# Editing a nanobody against an AhpC/TSA family protein

The target is an AhpC/TSA family protein from Actinomycetes.

Target sequence: MTALTTRAALAATAVLLAATACSSGTDLADVDYYLDLSDDPMPASEMELSTLDGDPWHFTDVADDRLTLLFFGYTSCPDVCPMTMAEIALALENAEADAEDFDVVMVTSDPARDTGEQLRSWLDRFDPDFQGVRGDIDVTVEAAMDYGVPIEAPQETDGEYLVSHGGRIIVLTPDGEAAGLFEEGVEADEIAELLPVLSGELL

Starting nanobody, numbered sequentially along the chain: QVQLQESGGGLVQPGGSLRLSCAASGSLSIYLAAGWYRQPPGKQREWVATIVLDFVTMYADSVKGRFAISRDNAKNTVYLQMNDLKPEDTAVYYCNARRGLDRSWGQGTQVTVSS

In silico complex, binder last:
Amino acid sequence: MTALTTRAALAATAVLLAATACSSGTDLADVDYYLDLSDDPMPASEMELSTLDGDPWHFTDVADDRLTLLFFGYTSCPDVCPMTMAEIALALENAEADAEDFDVVMVTSDPARDTGEQLRSWLDRFDPDFQGVRGDIDVTVEAAMDYGVPIEAPQETDGEYLVSHGGRIIVLTPDGEAAGLFEEGVEADEIAELLPVLSGELL
Amino acid sequence: QVQLQESGGGLVQPGGSLRLSCAASGSLSIYLAAGWYRQPPGKQREWVATIVLDFVTMYADSVKGRFAISRDNAKNTVYLQMNDLKPEDTAVYYCNARRGLDRSWGQGTQVTVSS
């Protein structure tokens, strides 16, 4: 009787700790790596881009039952872009079933060099389900501005070819609106922590 | 912050090879990316190569096919294998490691390719 009551007390302690962890979900306002825009989302960009197969694509073409993690970058980027894609891939892997609510779209900021084949091959190194989007650079610059992550068109200066990228990961609702931004430098465990919160609040 | 120390630089003839090493003072595995940069004489530092995780590698066009970056997290070391070296590869080579926005840099190692 005493041994069973002692084991039951330890089990109750473990349940309280689990309940505390489960009930203490992350509040979006309490994290410094995420900007919450859900009270005043940025409207969907009206810019038309293309799928890697050349079909027309709009930001409202995202899935109607999932959120979209959107990033503007390019495949020849030295570190920020491949790090961002790897952090997203790790976050989705770590989130397991919670990852099912999310798609990933990368829009290239260097369409002259990022052909459909190049972009597909590059994205496959992170996840074969990551979607690539490309189009006219001027349209792409305007789309990035619409979501508050301004980029510039690639420029040649003094023999250097300079390409811009976004620094943030944009969270799109099924309507193509930006409901929040992950700050530059966000890590996979920080992203994964917010995924169930984002799907619970925005879907 | 991890401390980084490069080694393996030196004087080599054109067409030769060198292997640079970058030893970390602590666990390198918490650093998602590691890379090599170089500063040629009288020029600004330029990117050479990056490895993300231990298998996604990227190279500057000037070194593609000649240089290979790798990392060994068990040894807390990043490597740069440099083959078919050219005089324009003469530079101080720096490694870095990156986690989020934080970057740690080594002190650099001189590579001189002299004809």

All structures and binding changes here come from computational modelling, not measurement.

## CDR3 and the target's E187

Q: The binder's R99, in CDR3, forms a salt bridge with the target's E187. What does R99L do?

A: The modelled interface deteriorates, and the variant has no reliable pose. Leucine cannot pair with a carboxylate, so the missing positive charge is a likely cause.

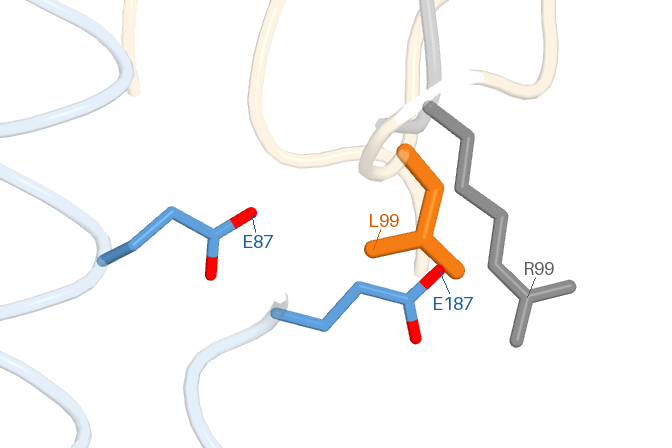
R99L near the target's E87 and E187, with the old side chain gray, the new one orange and target residues blue. Dashes in these pictures mark polar contacts in a single prediction; the text counts only contacts that most of the models share.

Q: What if R99N puts a polar residue in place of that salt bridge?

A: This too is predicted to weaken binding, and the pose is uncertain. Asparagine can hydrogen-bond but is short and neutral. Together, the two edits suggest that the site needs arginine's charge, its reach or both.

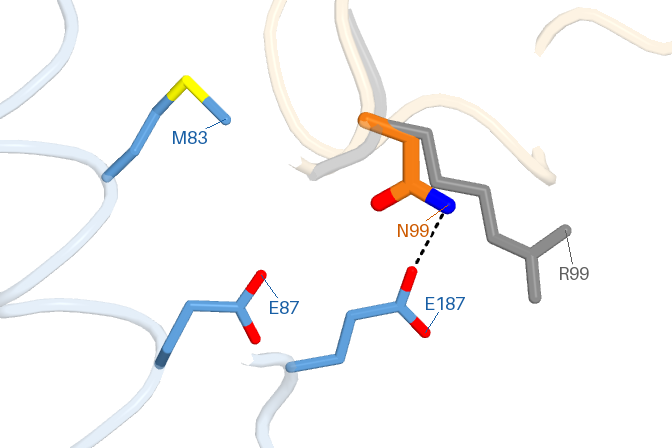
R99N with the target's M83, E87 and E187.

## Around the target's P78 to E87, and R125

Q: In CDR2, the binder's T50 hydrogen-bonds to the backbone of the target's P78. How does T50A fare?

A: It is predicted to be damaging, and the complex cannot be modelled with confidence. Alanine lacks the hydroxyl, which probably helps anchor the binder to this target loop.

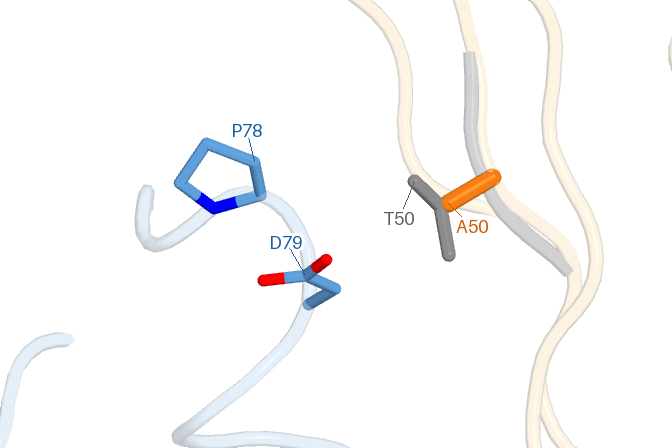
T50A overlaid on the earlier design's pose, with the target's P78 and D79.

Q: The binder's L32, in CDR1, rests against the target's helical residues M83 and E87. What follows from L32D?

A: The modelled interface worsens, leaving no dependable pose. Aspartate offers the methionine little nonpolar surface and may also be repelled by the glutamate.

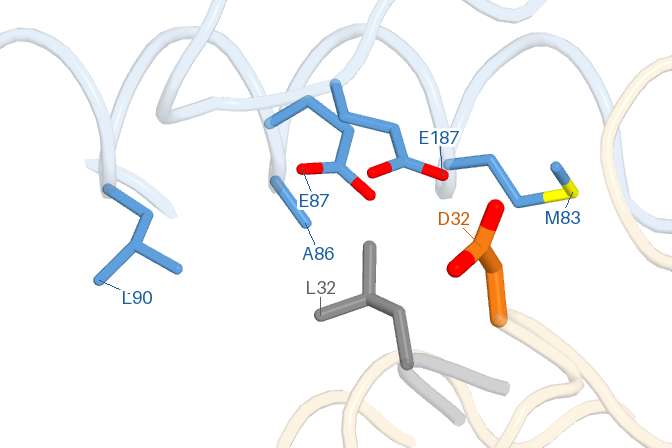
L32D with the target's M83, A86, E87 and L90.

Q: The binder's V52, in CDR2, lies against the target's P82 and M83. What is the effect of V52I?

A: Predicted binding weakens, and the binder's placement becomes unclear. Isoleucine is just one methylene larger than valine, so space against this helix may be tight.

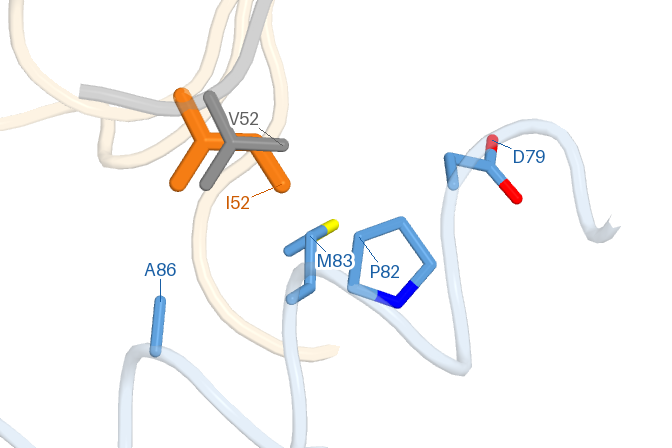
V52I with the target's D79, P82, M83 and A86.

Q: In CDR3, the binder's R98 makes a salt bridge with the target's D79 and leans on its M83. What happens with R98H?

A: The edit is predicted to be damaging and yields no trustworthy pose. Histidine's short, rigid ring may be unable to follow the path of arginine's flexible chain along the target.

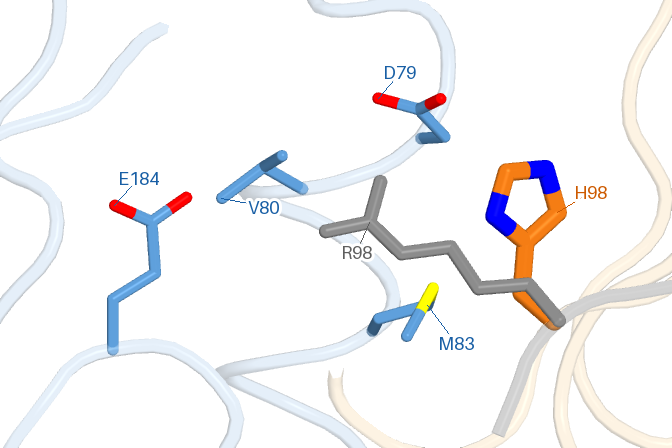
R98H with the target's D79, V80, M83 and E184.

Q: L32K brings a positive charge to where the binder's leucine meets the target's M83 and E87. What is the result?

A: The modelled interface deteriorates, with no settled pose. Lysine could in principle pair with the glutamate, but since both charges fare poorly here, nonpolar packing seems to matter more.

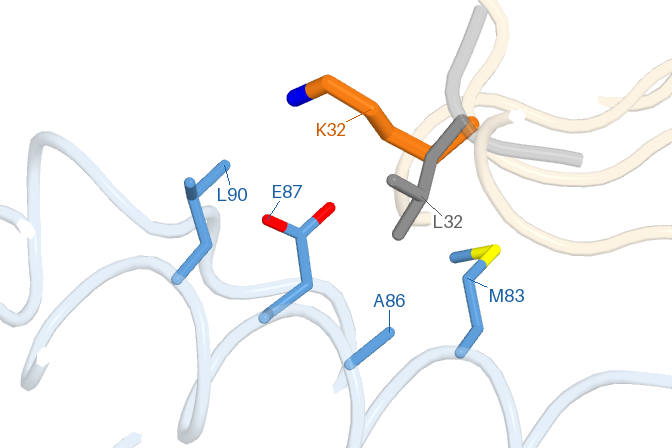
L32K with the target's M83, A86, E87 and L90.

Q: The binder's T57, in CDR2, makes a backbone hydrogen bond to the target's R125. What does T57S change?

A: It is predicted to be tolerated, leaving the modelled interface about as good as before. S57 keeps the bond, presumably because a main-chain contact does not need threonine's methyl group. The edit is not carried forward.

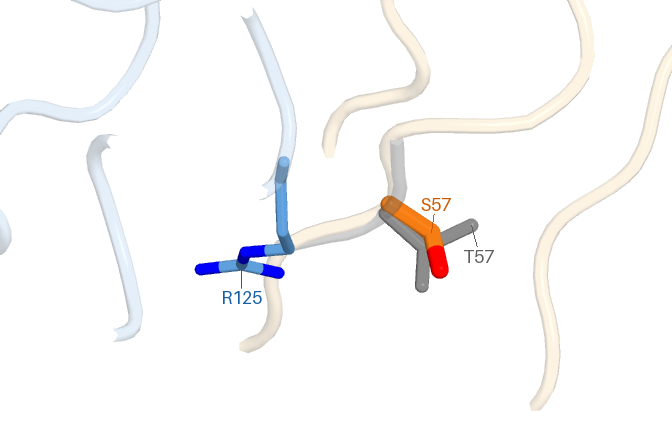
T57S with the target's R125.

Q: How does an aromatic ring, introduced by L32Y, compare with the binder's leucine against the target's M83 and E87?

A: It is predicted to weaken binding, and no convincing pose emerges. Tyrosine may be too bulky and flat for the space beside the helix. The starting nanobody remains the best design so far.

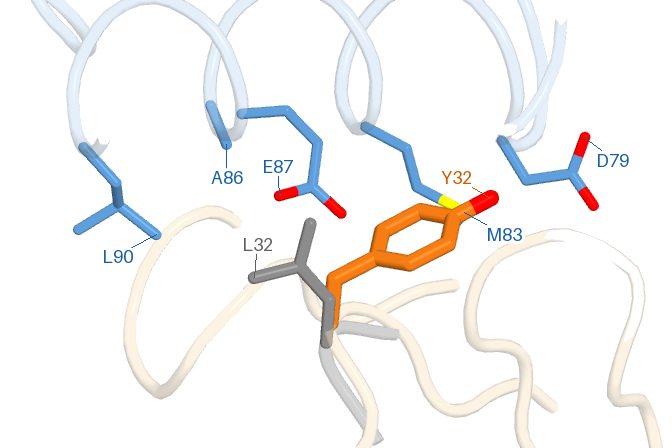
L32Y overlaid on the earlier design's pose, with the target's M83, A86, E87 and L90.

## The target's G185 to E190, and P82

Q: The binder's G100, in CDR3, only grazes the target's M83, G185 and E187. What comes of G100R?

A: The modelled interface improves, and this becomes the best design so far. R100 hydrogen-bonds to the backbone of the target's G185, lies along its E187 and forms salt bridges with its E187 and E190. A long, positive side chain apparently engages an acidic patch that glycine leaves unused.

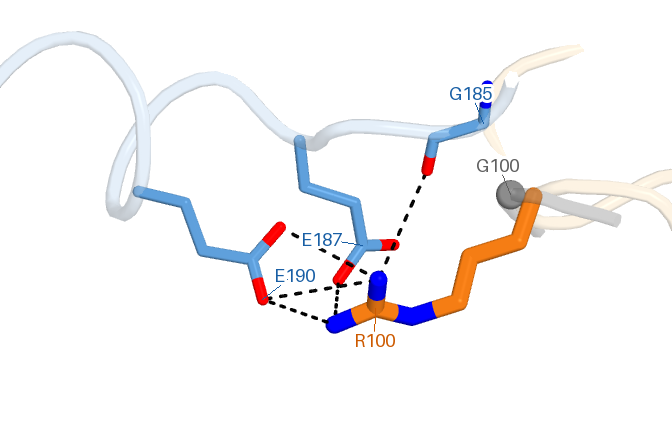
G100R with the target's G185, E187 and E190.

Q: With the binder's R100 now bonded to the target's G185, E187 and E190, what does R100H do?

A: The modelled interface deteriorates sharply, and the pose is no longer reliable. Histidine is shorter and mostly uncharged at neutral pH, so it probably cannot sustain the salt bridges.

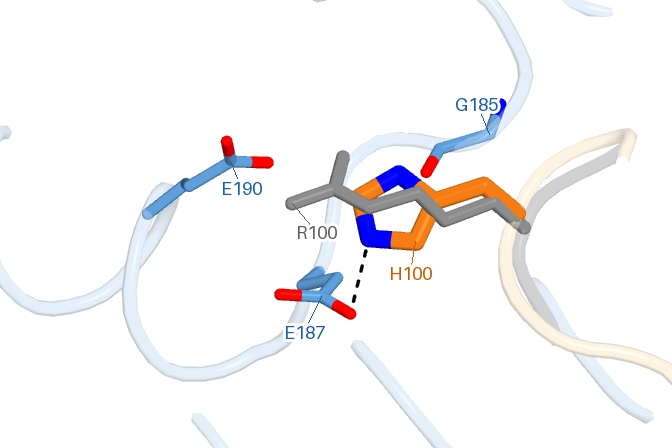
R100H with the target's G185, E187 and E190.

Q: In the best design so far, the binder's V52 sits against the target's P82. How does V52K turn out?

A: It is predicted to be severely damaging, with no credible pose. Lysine would push length and charge against a nonpolar surface. As with isoleucine, the result suggests little room for anything larger than valine.

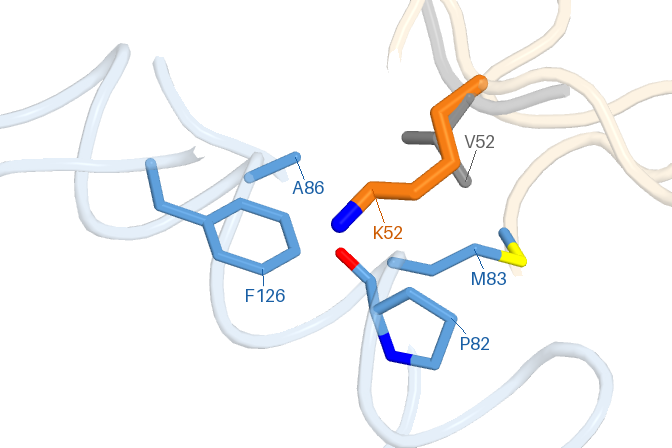
V52K overlaid on the earlier design's pose, with the target's P82, M83, A86 and F126.

Q: R100N puts an amide where the binder's arginine reaches the target's G185, E187 and E190. What is the outcome?

A: Predicted binding weakens. N100 still touches the target's G185 and E187, but the hydrogen bond and salt bridges are gone, which again points to arginine's charge and length. The contacts do not explain why histidine costs more. R100 stays.

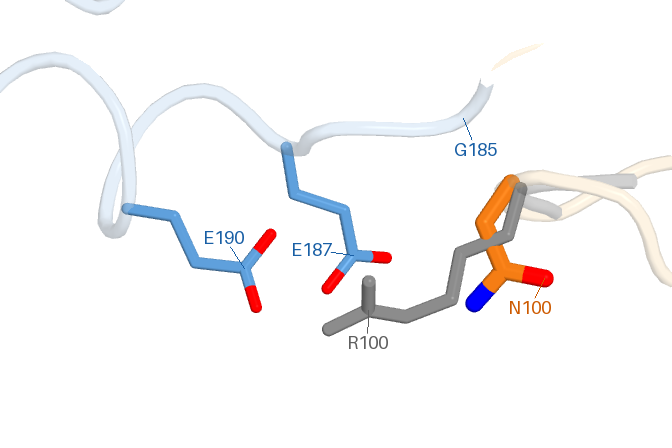
R100N with the target's G185, E187 and E190.

## Around the target's M83

Q: The binder's A33, in CDR1, touches the target's M83. What does A33Y bring?

A: A large deterioration in the modelled interface, and a pose that cannot be trusted. Alanine probably lets the methionine come close, whereas a tyrosine ring would crowd it.

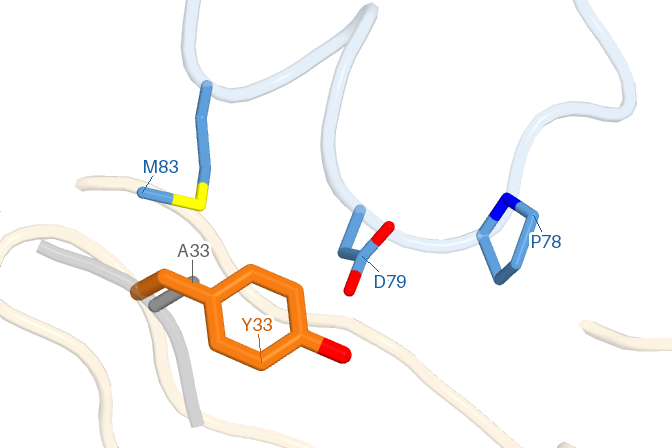
A33Y with the target's P78, D79 and M83.

Q: L32I shifts the branch point of the binder's side chain facing the target's M83 and E87. How does it fare?

A: It is predicted to be advantageous and joins G100R in the best design so far. I32 keeps both contacts and adds the target's A86, which the binder's L53 also gains relative to the preceding best. Unlike aspartate, lysine and tyrosine, isoleucine preserves leucine's size and aliphatic character, and its shape seems to fit the helix better.

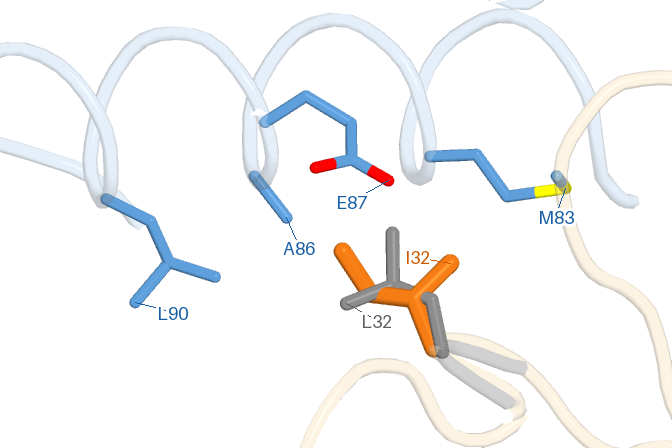
L32I with the target's M83, A86, E87 and L90.

Q: The binder's R98 lies against the target's D79 and M83 and forms a salt bridge with that aspartate. What does R98M do?

A: It is predicted to strengthen binding greatly, and it is kept. M98 loses the salt bridge but still packs against both target residues. Given the histidine result, a long, flexible chain seems to matter more here than charge. The binder's R103 still pairs with the target's D79, perhaps making another buried charge unnecessary, though contacts alone do not explain the size of the gain.

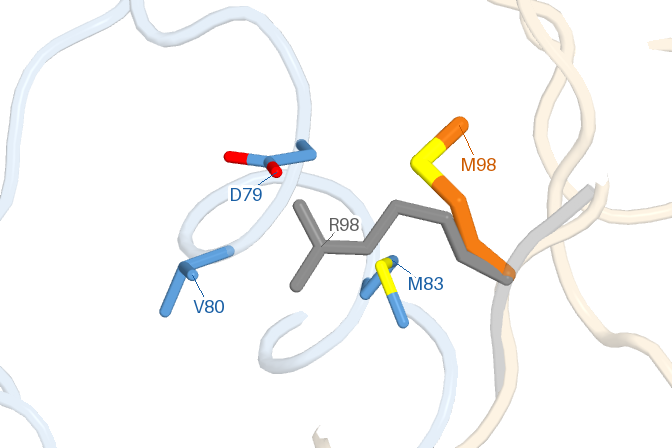
R98M with the target's D79, V80 and M83.

## The whole interface

The best design overall carries L32I/R98M/G100R. Its interface is modelled with confidence, and it is predicted to bind far better than the starting nanobody.

Final sequence: QVQLQESGGGLVQPGGSLRLSCAASGSLSIYIAAGWYRQPPGKQREWVATIVLDFVTMYADSVKGRFAISRDNAKNTVYLQMNDLKPEDTAVYYCNAMRRLDRSWGQGTQVTVSS

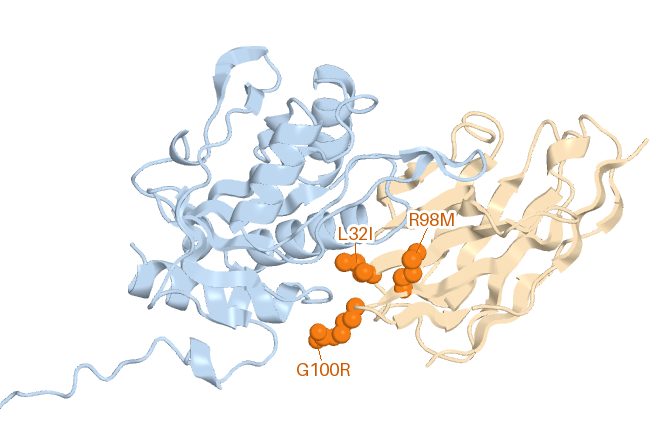
The whole final complex, with the target pale blue, the binder pale orange and the side chains that differ from the start as orange spheres.

The predictions favor close nonpolar packing around the target's P82, M83 and A86. On the binder, that means isoleucine at 32, a small alanine at 33, valine at 52 and a flexible methionine at 98. They disfavor rings at 32, 33 and 98, either charge at 32, and larger side chains at 52.

At the target's acidic E187 and E190, they favor long, positive arginines at binder positions 99 and 100 over shorter, neutral residues. They also favor keeping the hydroxyl of the binder's T50 for the backbone of the target's P78, while binder position 57 accepts threonine or serine.

The binder's W47, L53, V56, M58 and L101 add packing, and its R103 supplies the salt bridge to the target's D79. These positions go unedited, so their preferences remain untested.